# Editing a nanobody against GrpE

The starting design is a nanobody modelled against GrpE from Streptomyces thermolilacinus, where it spans helices, strands and a loop.

Target sequence: MVAVAAALGERTRDLQRLKAEYDNYRGRVHRDRLAVREIAVANVLARLLPVLDAVAEAGRNGELTGGFLRVARQLEDELAALGLAAFGAPGEPFDPRVHEAVAYRVSDGVERPVCAEVVRPGYRVGGQLLRPADVVVTGPPAAR

Starting nanobody: EVQLVESGGGLVQAGGSLRLSCVASGINLGSSANAWYRQPPGNERDWVATILSDKTYYADSVKGRFTVSRDNAKNTLYLQMNSLEPEDTATYYCWDLQYRIWGQGTLVTVSS

The two are predicted to dock like this:
Amino acid sequence: MVAVAAALGERTRDLQRLKAEYDNYRGRVHRDRLAVREIAVANVLARLLPVLDAVAEAGRNGELTGGFLRVARQLEDELAALGLAAFGAPGEPFDPRVHEAVAYRVSDGVERPVCAEVVRPGYRVGGQLLRPADVVVTGPPAAR
Amino acid sequence: EVQLVESGGGLVQAGGSLRLSCVASGINLGSSANAWYRQPPGNERDWVATILSDKTYYADSVKGRFTVSRDNAKNTLYLQMNSLEPEDTATYYCWDLQYRIWGQGTLVTVSS
Repeated sequence: MVAVAAALGERTRDLQRLKAEYDNYRGRVHRDRLAVREIAVANVLARLLPVLDAVAEAGRNGELTGGFLRVARQLEDELAALGLAAFGAPGEPFDPRVHEAVAYRVSDGVERPVCAEVVRPGYRVGGQLLRPADVVVTGPPAAR
Repeated sequence: EVQLVESGGGLVQAGGSLRLSCVASGINLGSSANAWYRQPPGNERDWVATILSDKTYYADSVKGRFTVSRDNAKNTLYLQMNSLEPEDTATYYCWDLQYRIWGQGTLVTVSS
């Protein structure tokens, strides 16, 4: 009676440990699958960024009208639904991990560098950086 | 046709307040970053304020006095300007990141 109860207790702990190990393994496999999907989506979306740049150029030239405008809006809506997000808006704190400064303007009234103008937006999807934003930075004087 | 149309500018005494509006058509402001810029007479266009989702950013010269906001149901961007100074005199422009387009501007004149 006592020996059987002790053996049952040991087997119960063994099963509990095995379940925990299996749950941990399943969690790792799930995270790996999500990471691969994110990379694949990012690669496809990165190939479309020149198309978005061409649309933006057309907009700056006053050519984004009529049917072209409708197509551009639909394209951008579909890409946003897939998780594509533009960044590098004016006023964002400058972060060299995601912004590329193409010019630096000195201002005595600015304590830390900020994005003042957007030359070309950056893009990300989820946690994946597709390209940095090209920005004009305004910031304090460099050390003299 | 994609348009941004500013309104609400005018003449105001120093210390006064104004609220600018920018109505968008052909685009949805709520999914993008929107900004106000200003061009003082004889000077370059300067960035003033930005709204992105729920985050707002301000140029140091207007921080604490100006507030940017957006009403997505009306597709309208706002700039509330308080404690106005003569240095705030400029043509104010609405801007959208998604299409990188400008409005026509609205003139604000602050008299001393």

Numbering runs sequentially along each chain rather than following an antibody scheme. The binder's Tyr37, Trp47, Thr50 and Trp95 gather around target Pro90, with binder Tyr57 farther along the same target loop. In CDR3, Leu97 rests on target Val118, while Gln98 and Tyr99 hydrogen-bond to target Glu76. All structures and outcomes here come from computation, not from measurements of binding.

## Round 1

Problem: Binder Leu52 grazes target Glu92, and binder Tyr57 lies along target Gly91, Glu92 and Pro93. What do Leu52→Phe and Tyr57→Lys do?

Solution: The variant is predicted to bind worse than the start, which remains the reference, or best design so far. No reliable pose emerges to explain why.

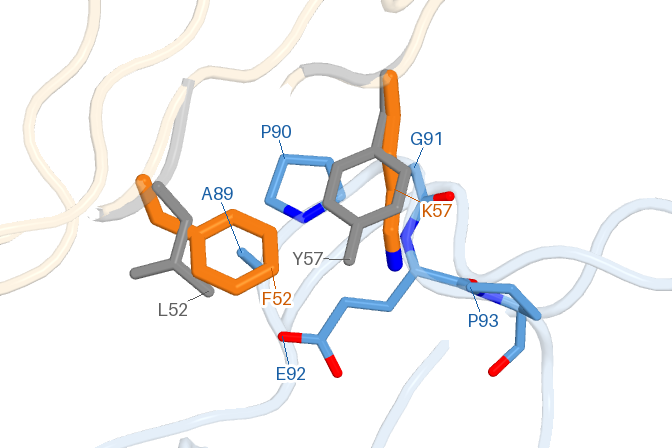
Leu52→Phe and Tyr57→Lys overlaid on the earlier pose near target Ala89 to Pro93, with old side chains gray, new ones orange and target residues blue. Each close-up shows one of several predicted models, with close polar atoms joined by dashes; the discussion ignores those that don't recur across predictions.

## Round 2

Problem: Binder Gln98 hydrogen-bonds to target Glu76, and binder Ile101 brushes target Gly59. How do Gln98→Asn and Ile101→Phe fare?

Solution: They come out far ahead in the prediction and enter the reference. Neither new residue makes much contact, but binder Leu97 gains target Ala86 and Phe87, and binder Leu52 settles against target Glu92. The benefit may be indirect.

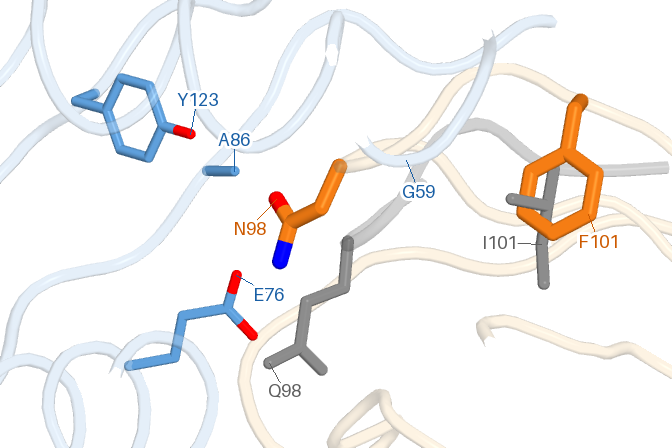
Gln98→Asn and Ile101→Phe with target Gly59, Glu76, Ala86 and Tyr123.

## Round 3

Problem: Binder Ala35 skims target Pro90, Tyr57 lines the target loop, and Trp95 covers target Pro90 and Val118. What follows Ala35→Val, Tyr57→Asn and Trp95→Ile?

Solution: This is a much poorer predicted binder. The pose shifts, and although Val35 meets target Pro90, Asn57 and Ile95 make no lasting contact. Losing two broad aromatic surfaces probably costs packing.

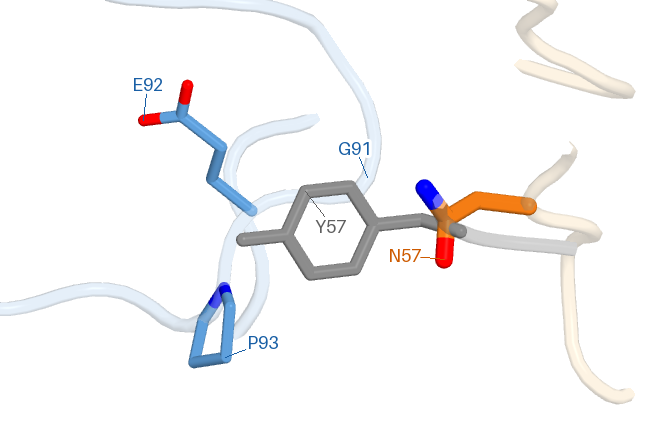
Tyr57→Asn with target Gly91, Glu92 and Pro93.

## Round 4

Problem: Binder Ile27 has no stable contact, while Tyr57 spans target Gly91 to Pro93. What about Ile27→Val with Tyr57→Arg?

Solution: The pair underperforms badly in silico. Val27 stays unengaged, and Arg57 keeps target Gly91 and Glu92 but misses Pro93. A flexible, charged chain may replace a flat ring poorly, even beside an acid.

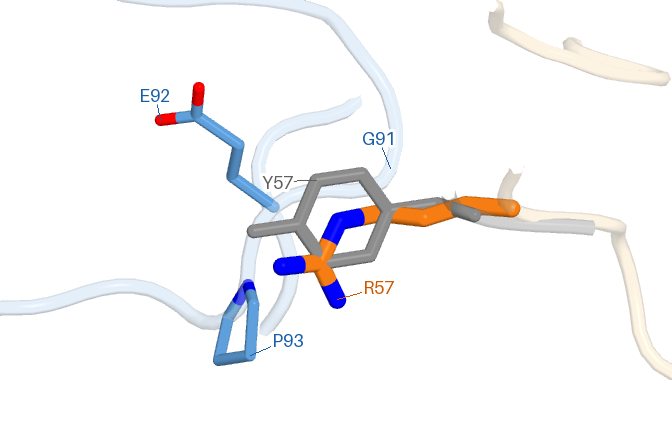
Tyr57→Arg with target Gly91, Glu92 and Pro93.

## Round 5

Problem: Binder Gly26 grazes target Leu69 and Arg73, Tyr57 lines the loop, and Leu97 contacts target Ala86, Phe87, Ala89, Val118 and Pro121. How do Gly26→Tyr, Tyr57→Ala and Leu97→Met compare?

Solution: A much weaker binder is expected. Tyr26 adds little, Ala57 only skims target Gly91, and Met97 loses target Val118 and Pro121. Thinner packing at both sites is a plausible cause.

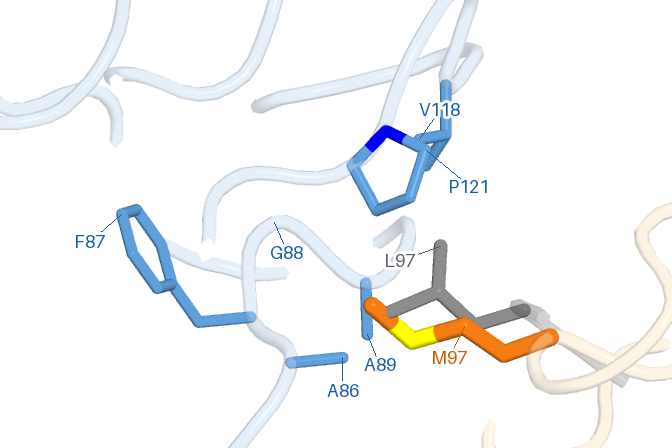
Leu97→Met with target Ala86 to Ala89, Val118 and Pro121.

## Round 6

Problem: Binder Asn28 hydrogen-bonds to target Asp77, and binder Asn98 lightly touches target Ala56, Ala86 and Tyr123. What do Asn28→Lys and Asn98→Ser bring?

Solution: They fall far behind in the prediction. Lys28 loses the hydrogen bond and lies against target Arg73, where like charges probably repel. Ser98 merely brushes target Ala56.

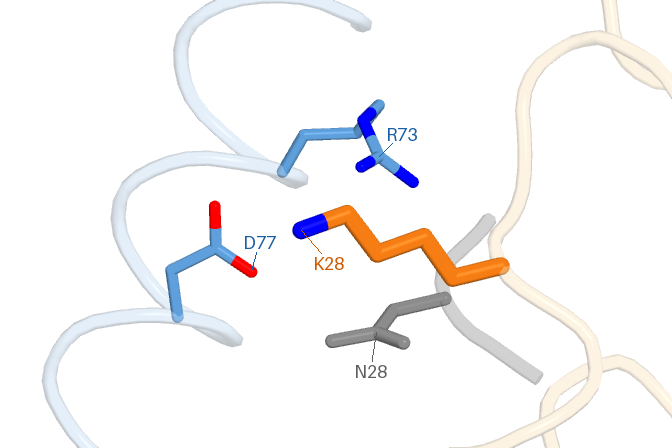
Asn28→Lys with target Arg73 and Asp77.

## Round 7

Problem: Binder Asn28 bonds to target Asp77, and binder Leu97 reaches from target Ala86 to Pro121. What happens with Asn28→Glu and Leu97→Ile?

Solution: Binding is predicted to be far worse. Glu28 finds no steady partner, perhaps repelled by target Asp77. Ile97, branched nearer its backbone, retains only target Ala86 and Phe87.

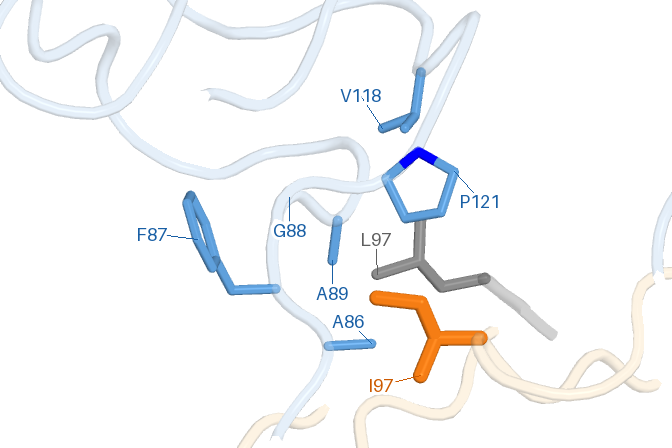
Leu97→Ile with target Ala86 to Ala89, Val118 and Pro121.

## Round 8

Problem: Binder Leu97 occupies that nonpolar patch, while its neighbour Asn98 makes only glancing contacts. How do Leu97→Phe and Asn98→Ile perform?

Solution: They underperform by a wide margin in silico. Phe97 keeps the patch and adds target Gly88, and Ile98 grazes target Glu76. However, the pose moves and binder Tyr99 loses target Ala56 and Gly59, suggesting that added bulk disturbs nearby packing.

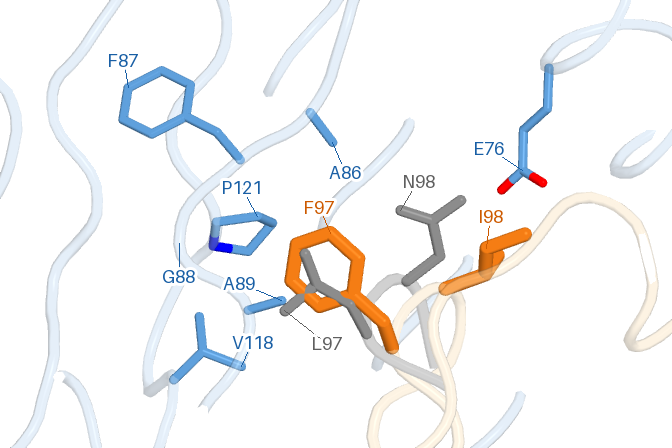
Leu97→Phe and Asn98→Ile with target Glu76, Ala86 to Ala89, Val118 and Pro121.

## Round 9

Problem: Binder Tyr99 contacts target Val55, Ala56, Gly59 and Leu64 and hydrogen-bonds to Arg60 and Glu76. Binder Arg100 touches target Val118 and Pro121 and bonds to the Val119 backbone, close to positive Arg60. What of Tyr99→Leu and Arg100→Tyr?

Solution: The result is a far poorer predicted binder. Leu99 keeps only target Ala56 and Leu64, while Tyr100 touches target Ala56, Arg60, Val118 and Pro121. The lost hydrogen bonds may outweigh any relief of repulsion.

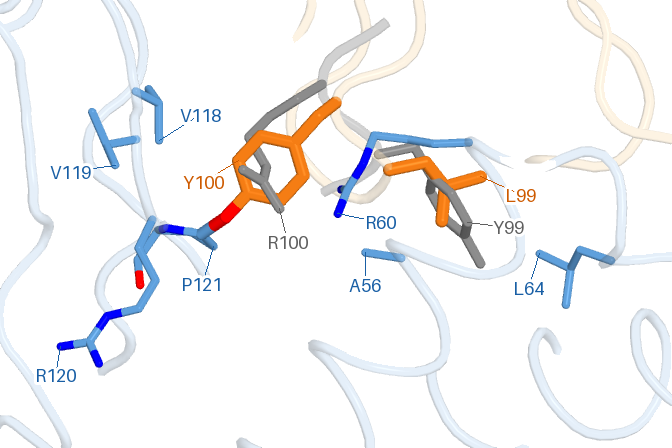
Tyr99→Leu and Arg100→Tyr with target Ala56, Arg60, Leu64 and Val118 to Pro121.

## Round 10

Problem: Binder Leu97 covers the nonpolar patch, and binder Tyr99 sits against the target helices. What results from Leu97→Gly and Tyr99→Lys?

Solution: The variant lands far behind in the prediction, without a dependable pose. Removing two well-packed side chains is a likely cause.

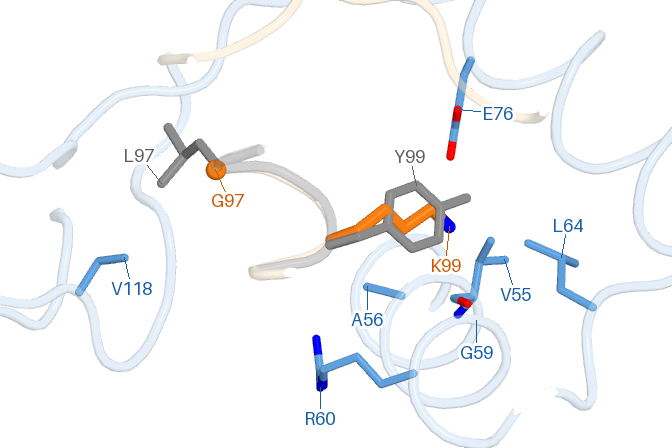
Leu97→Gly and Tyr99→Lys overlaid on the earlier pose near target Ala56, Arg60, Leu64, Glu76 and Val118.

## Round 11

Problem: Binder Asn28 pairs with target Asp77, and binder Leu97 lies between target Phe87 and Val118. How do Asn28→Tyr and Leu97→Phe fare?

Solution: This design is expected to bind much more weakly. Its placement is uncertain, so crowding by the rings is only a guess.

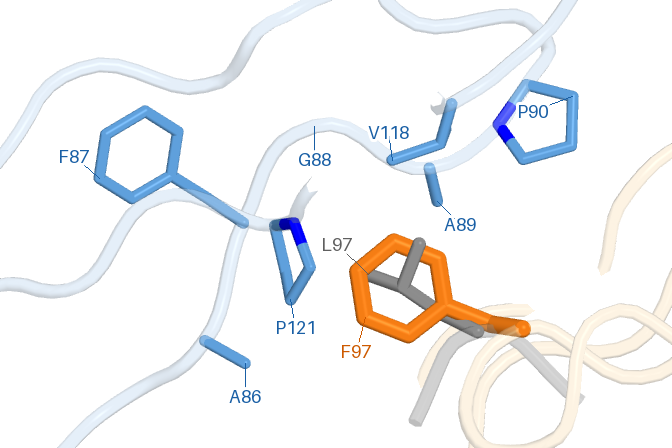
Leu97→Phe with target Ala86 to Pro90, Val118 and Pro121.

## Round 12

Problem: Binder Leu97 has nonpolar partners, and binder Tyr99 combines packing with a bond to target Glu76. What do Leu97→Glu and Tyr99→Ser do?

Solution: They greatly underperform in silico, and no trustworthy pose appears. A charge probably suits the patch poorly, and serine lacks tyrosine's reach.

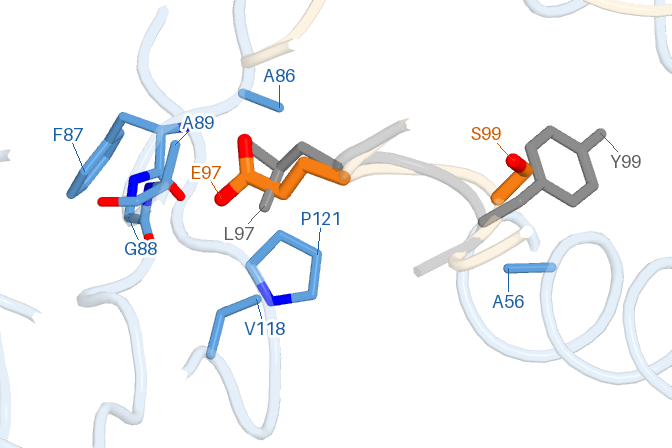
Leu97→Glu and Tyr99→Ser overlaid on the earlier pose near target Ala56, Phe87, Val118 and Pro121.

## Round 13

Problem: Binder Leu97 reaches target Val118 and Pro121, while binder Asn98 hardly engages. What follows Leu97→Val and Asn98→Leu?

Solution: The pair is predicted to bind far worse. Leu98 rests on target Ala56, but Val97 touches only target Phe87 to Ala89, and binder Thr50 loses its bond to target Pro90. Valine may be too short to bridge the patch.

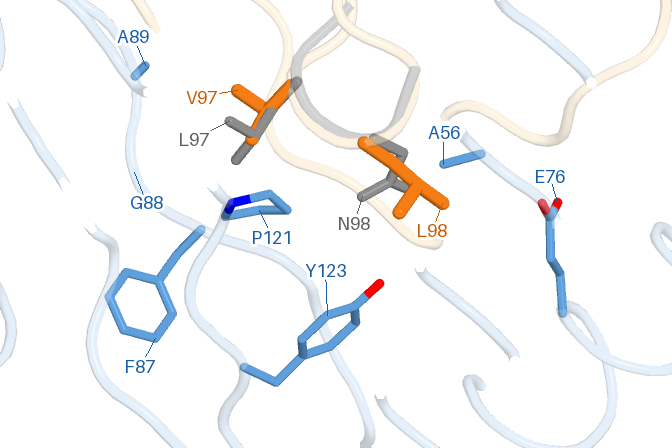
Leu97→Val and Asn98→Leu with target Ala56, Phe87 to Ala89 and Pro121.

## Round 14

Problem: Binder Ser31 just reaches target Ala80, and binder Leu52 leans on target Glu92. What about Ser31→Leu with Leu52→Asp?

Solution: This better predicted binder becomes the reference. Leu31 nestles against target Glu76, Ala80 and Leu84 and forms a backbone-to-backbone hydrogen bond with Ala86. Asp52 makes a salt bridge to target Arg124, despite nearby negative Glu92. Either edit could supply the gain.

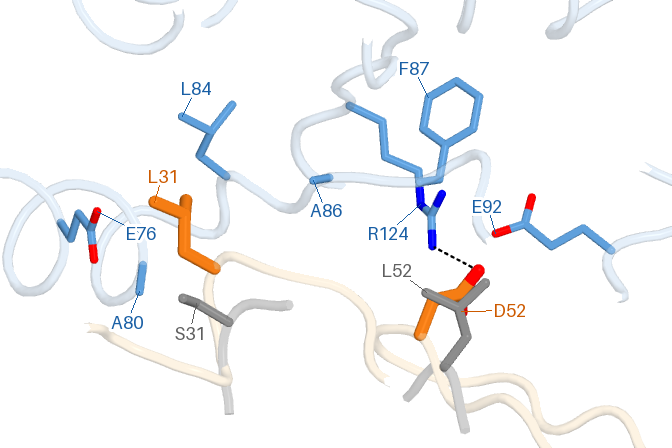
Ser31→Leu and Leu52→Asp with target Glu76, Ala80, Leu84, Ala86, Glu92 and Arg124.

## Round 15

Problem: Binder Asn34 and Phe101 lack steady contacts, while binder Asn98 now hydrogen-bonds to target Arg60 and Tyr123. How do Asn34→Gln, Asn98→Gln and Phe101→Ile compare?

Solution: They outperform the reference in silico and are carried forward. Gln98 regains target Glu76, Ile101 meets target Arg60, and Gln34 stays unengaged. Two edits reverse round 2, so their value may depend on the surrounding residues.

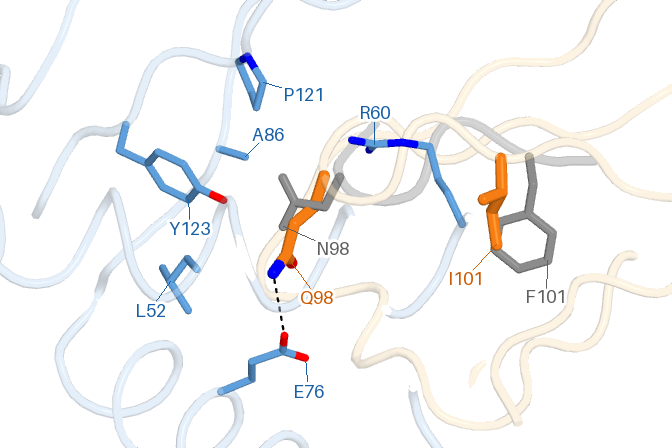
Asn98→Gln and Phe101→Ile with target Arg60, Glu76 and Tyr123.

## Round 16

Problem: Binder Leu31 contacts target Glu76, Ala80, Leu84 and Ala86, and binder Tyr57 still lines the loop. What do Leu31→Tyr and Tyr57→Thr bring?

Solution: The variant comes out behind in the prediction. Tyr31 hydrogen-bonds to target Asp77 but gives up Leu84 and Ala86, and binder Asn28 loses its own bond to that acid. Thr57 only skims the loop. Both edits may contribute.

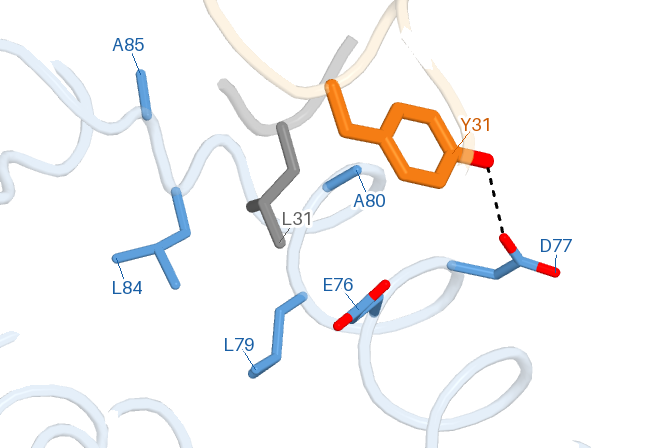
Leu31→Tyr with target Glu76, Asp77, Ala80 and Leu84.

## Round 17

Problem: In the binder, Leu31 sits by target Ala80 and Leu84, Gln34 has no steady partner, and Gln98 bonds to target Glu76. What follows Leu31→Ser, Gln34→Asn and Gln98→Leu?

Solution: A weaker binder is expected. Ser31 and Asn34 make no lasting contact, and Leu98 touches target Glu76 without bonding to it. Lost packing and hydrogen bonds probably share the blame.

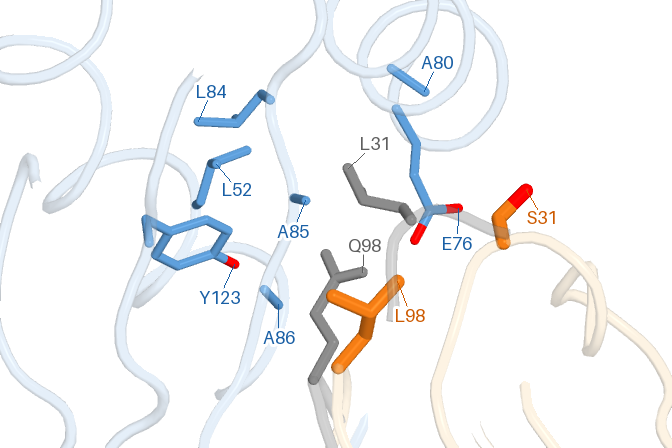
Leu31→Ser and Gln98→Leu with target Glu76, Ala80, Leu84 and Ala86.

## The final design and what the target wants

The best design comes from round 15 and is predicted to bind far better than the start. Its net edits are Ser31→Leu, Asn34→Gln and Leu52→Asp.

Final sequence: EVQLVESGGGLVQAGGSLRLSCVASGINLGLSAQAWYRQPPGNERDWVATIDSDKTYYADSVKGRFTVSRDNAKNTLYLQMNSLEPEDTATYYCWDLQYRIWGQGTLVTVSS

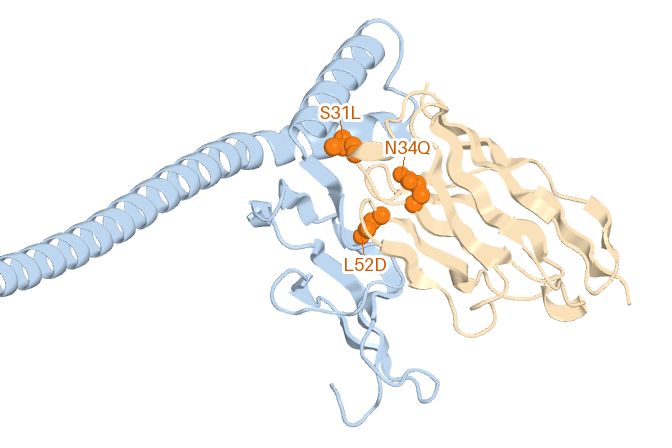
The final complex, with the target pale blue, the binder pale orange and side chains that differ from the start as orange spheres.

The predictions favor aromatic binder residues around the target's Pro90 to Pro93 loop: Tyr57 and Trp95, alongside the untested Tyr37 and Trp47. They favor leucine at binder position 97, bridging target Phe87, Val118 and Pro121, and at position 31, against target Ala80 and Leu84.

Polar contacts complete the modelled interface. Binder Asn28 bonds to target Asp77, binder Gln98 and Tyr99 to target Glu76, and binder Arg100 to the target's Val119 backbone. Binder Asp52 shows no salt bridge in the final model, where its neighbour Ser53 bonds to target Arg124.

The predictions discourage removing the rings at binder positions 57, 95 and 99, reshaping Leu97, or placing a charge at position 28. Because edits always came in groups, each single-position preference remains an inference.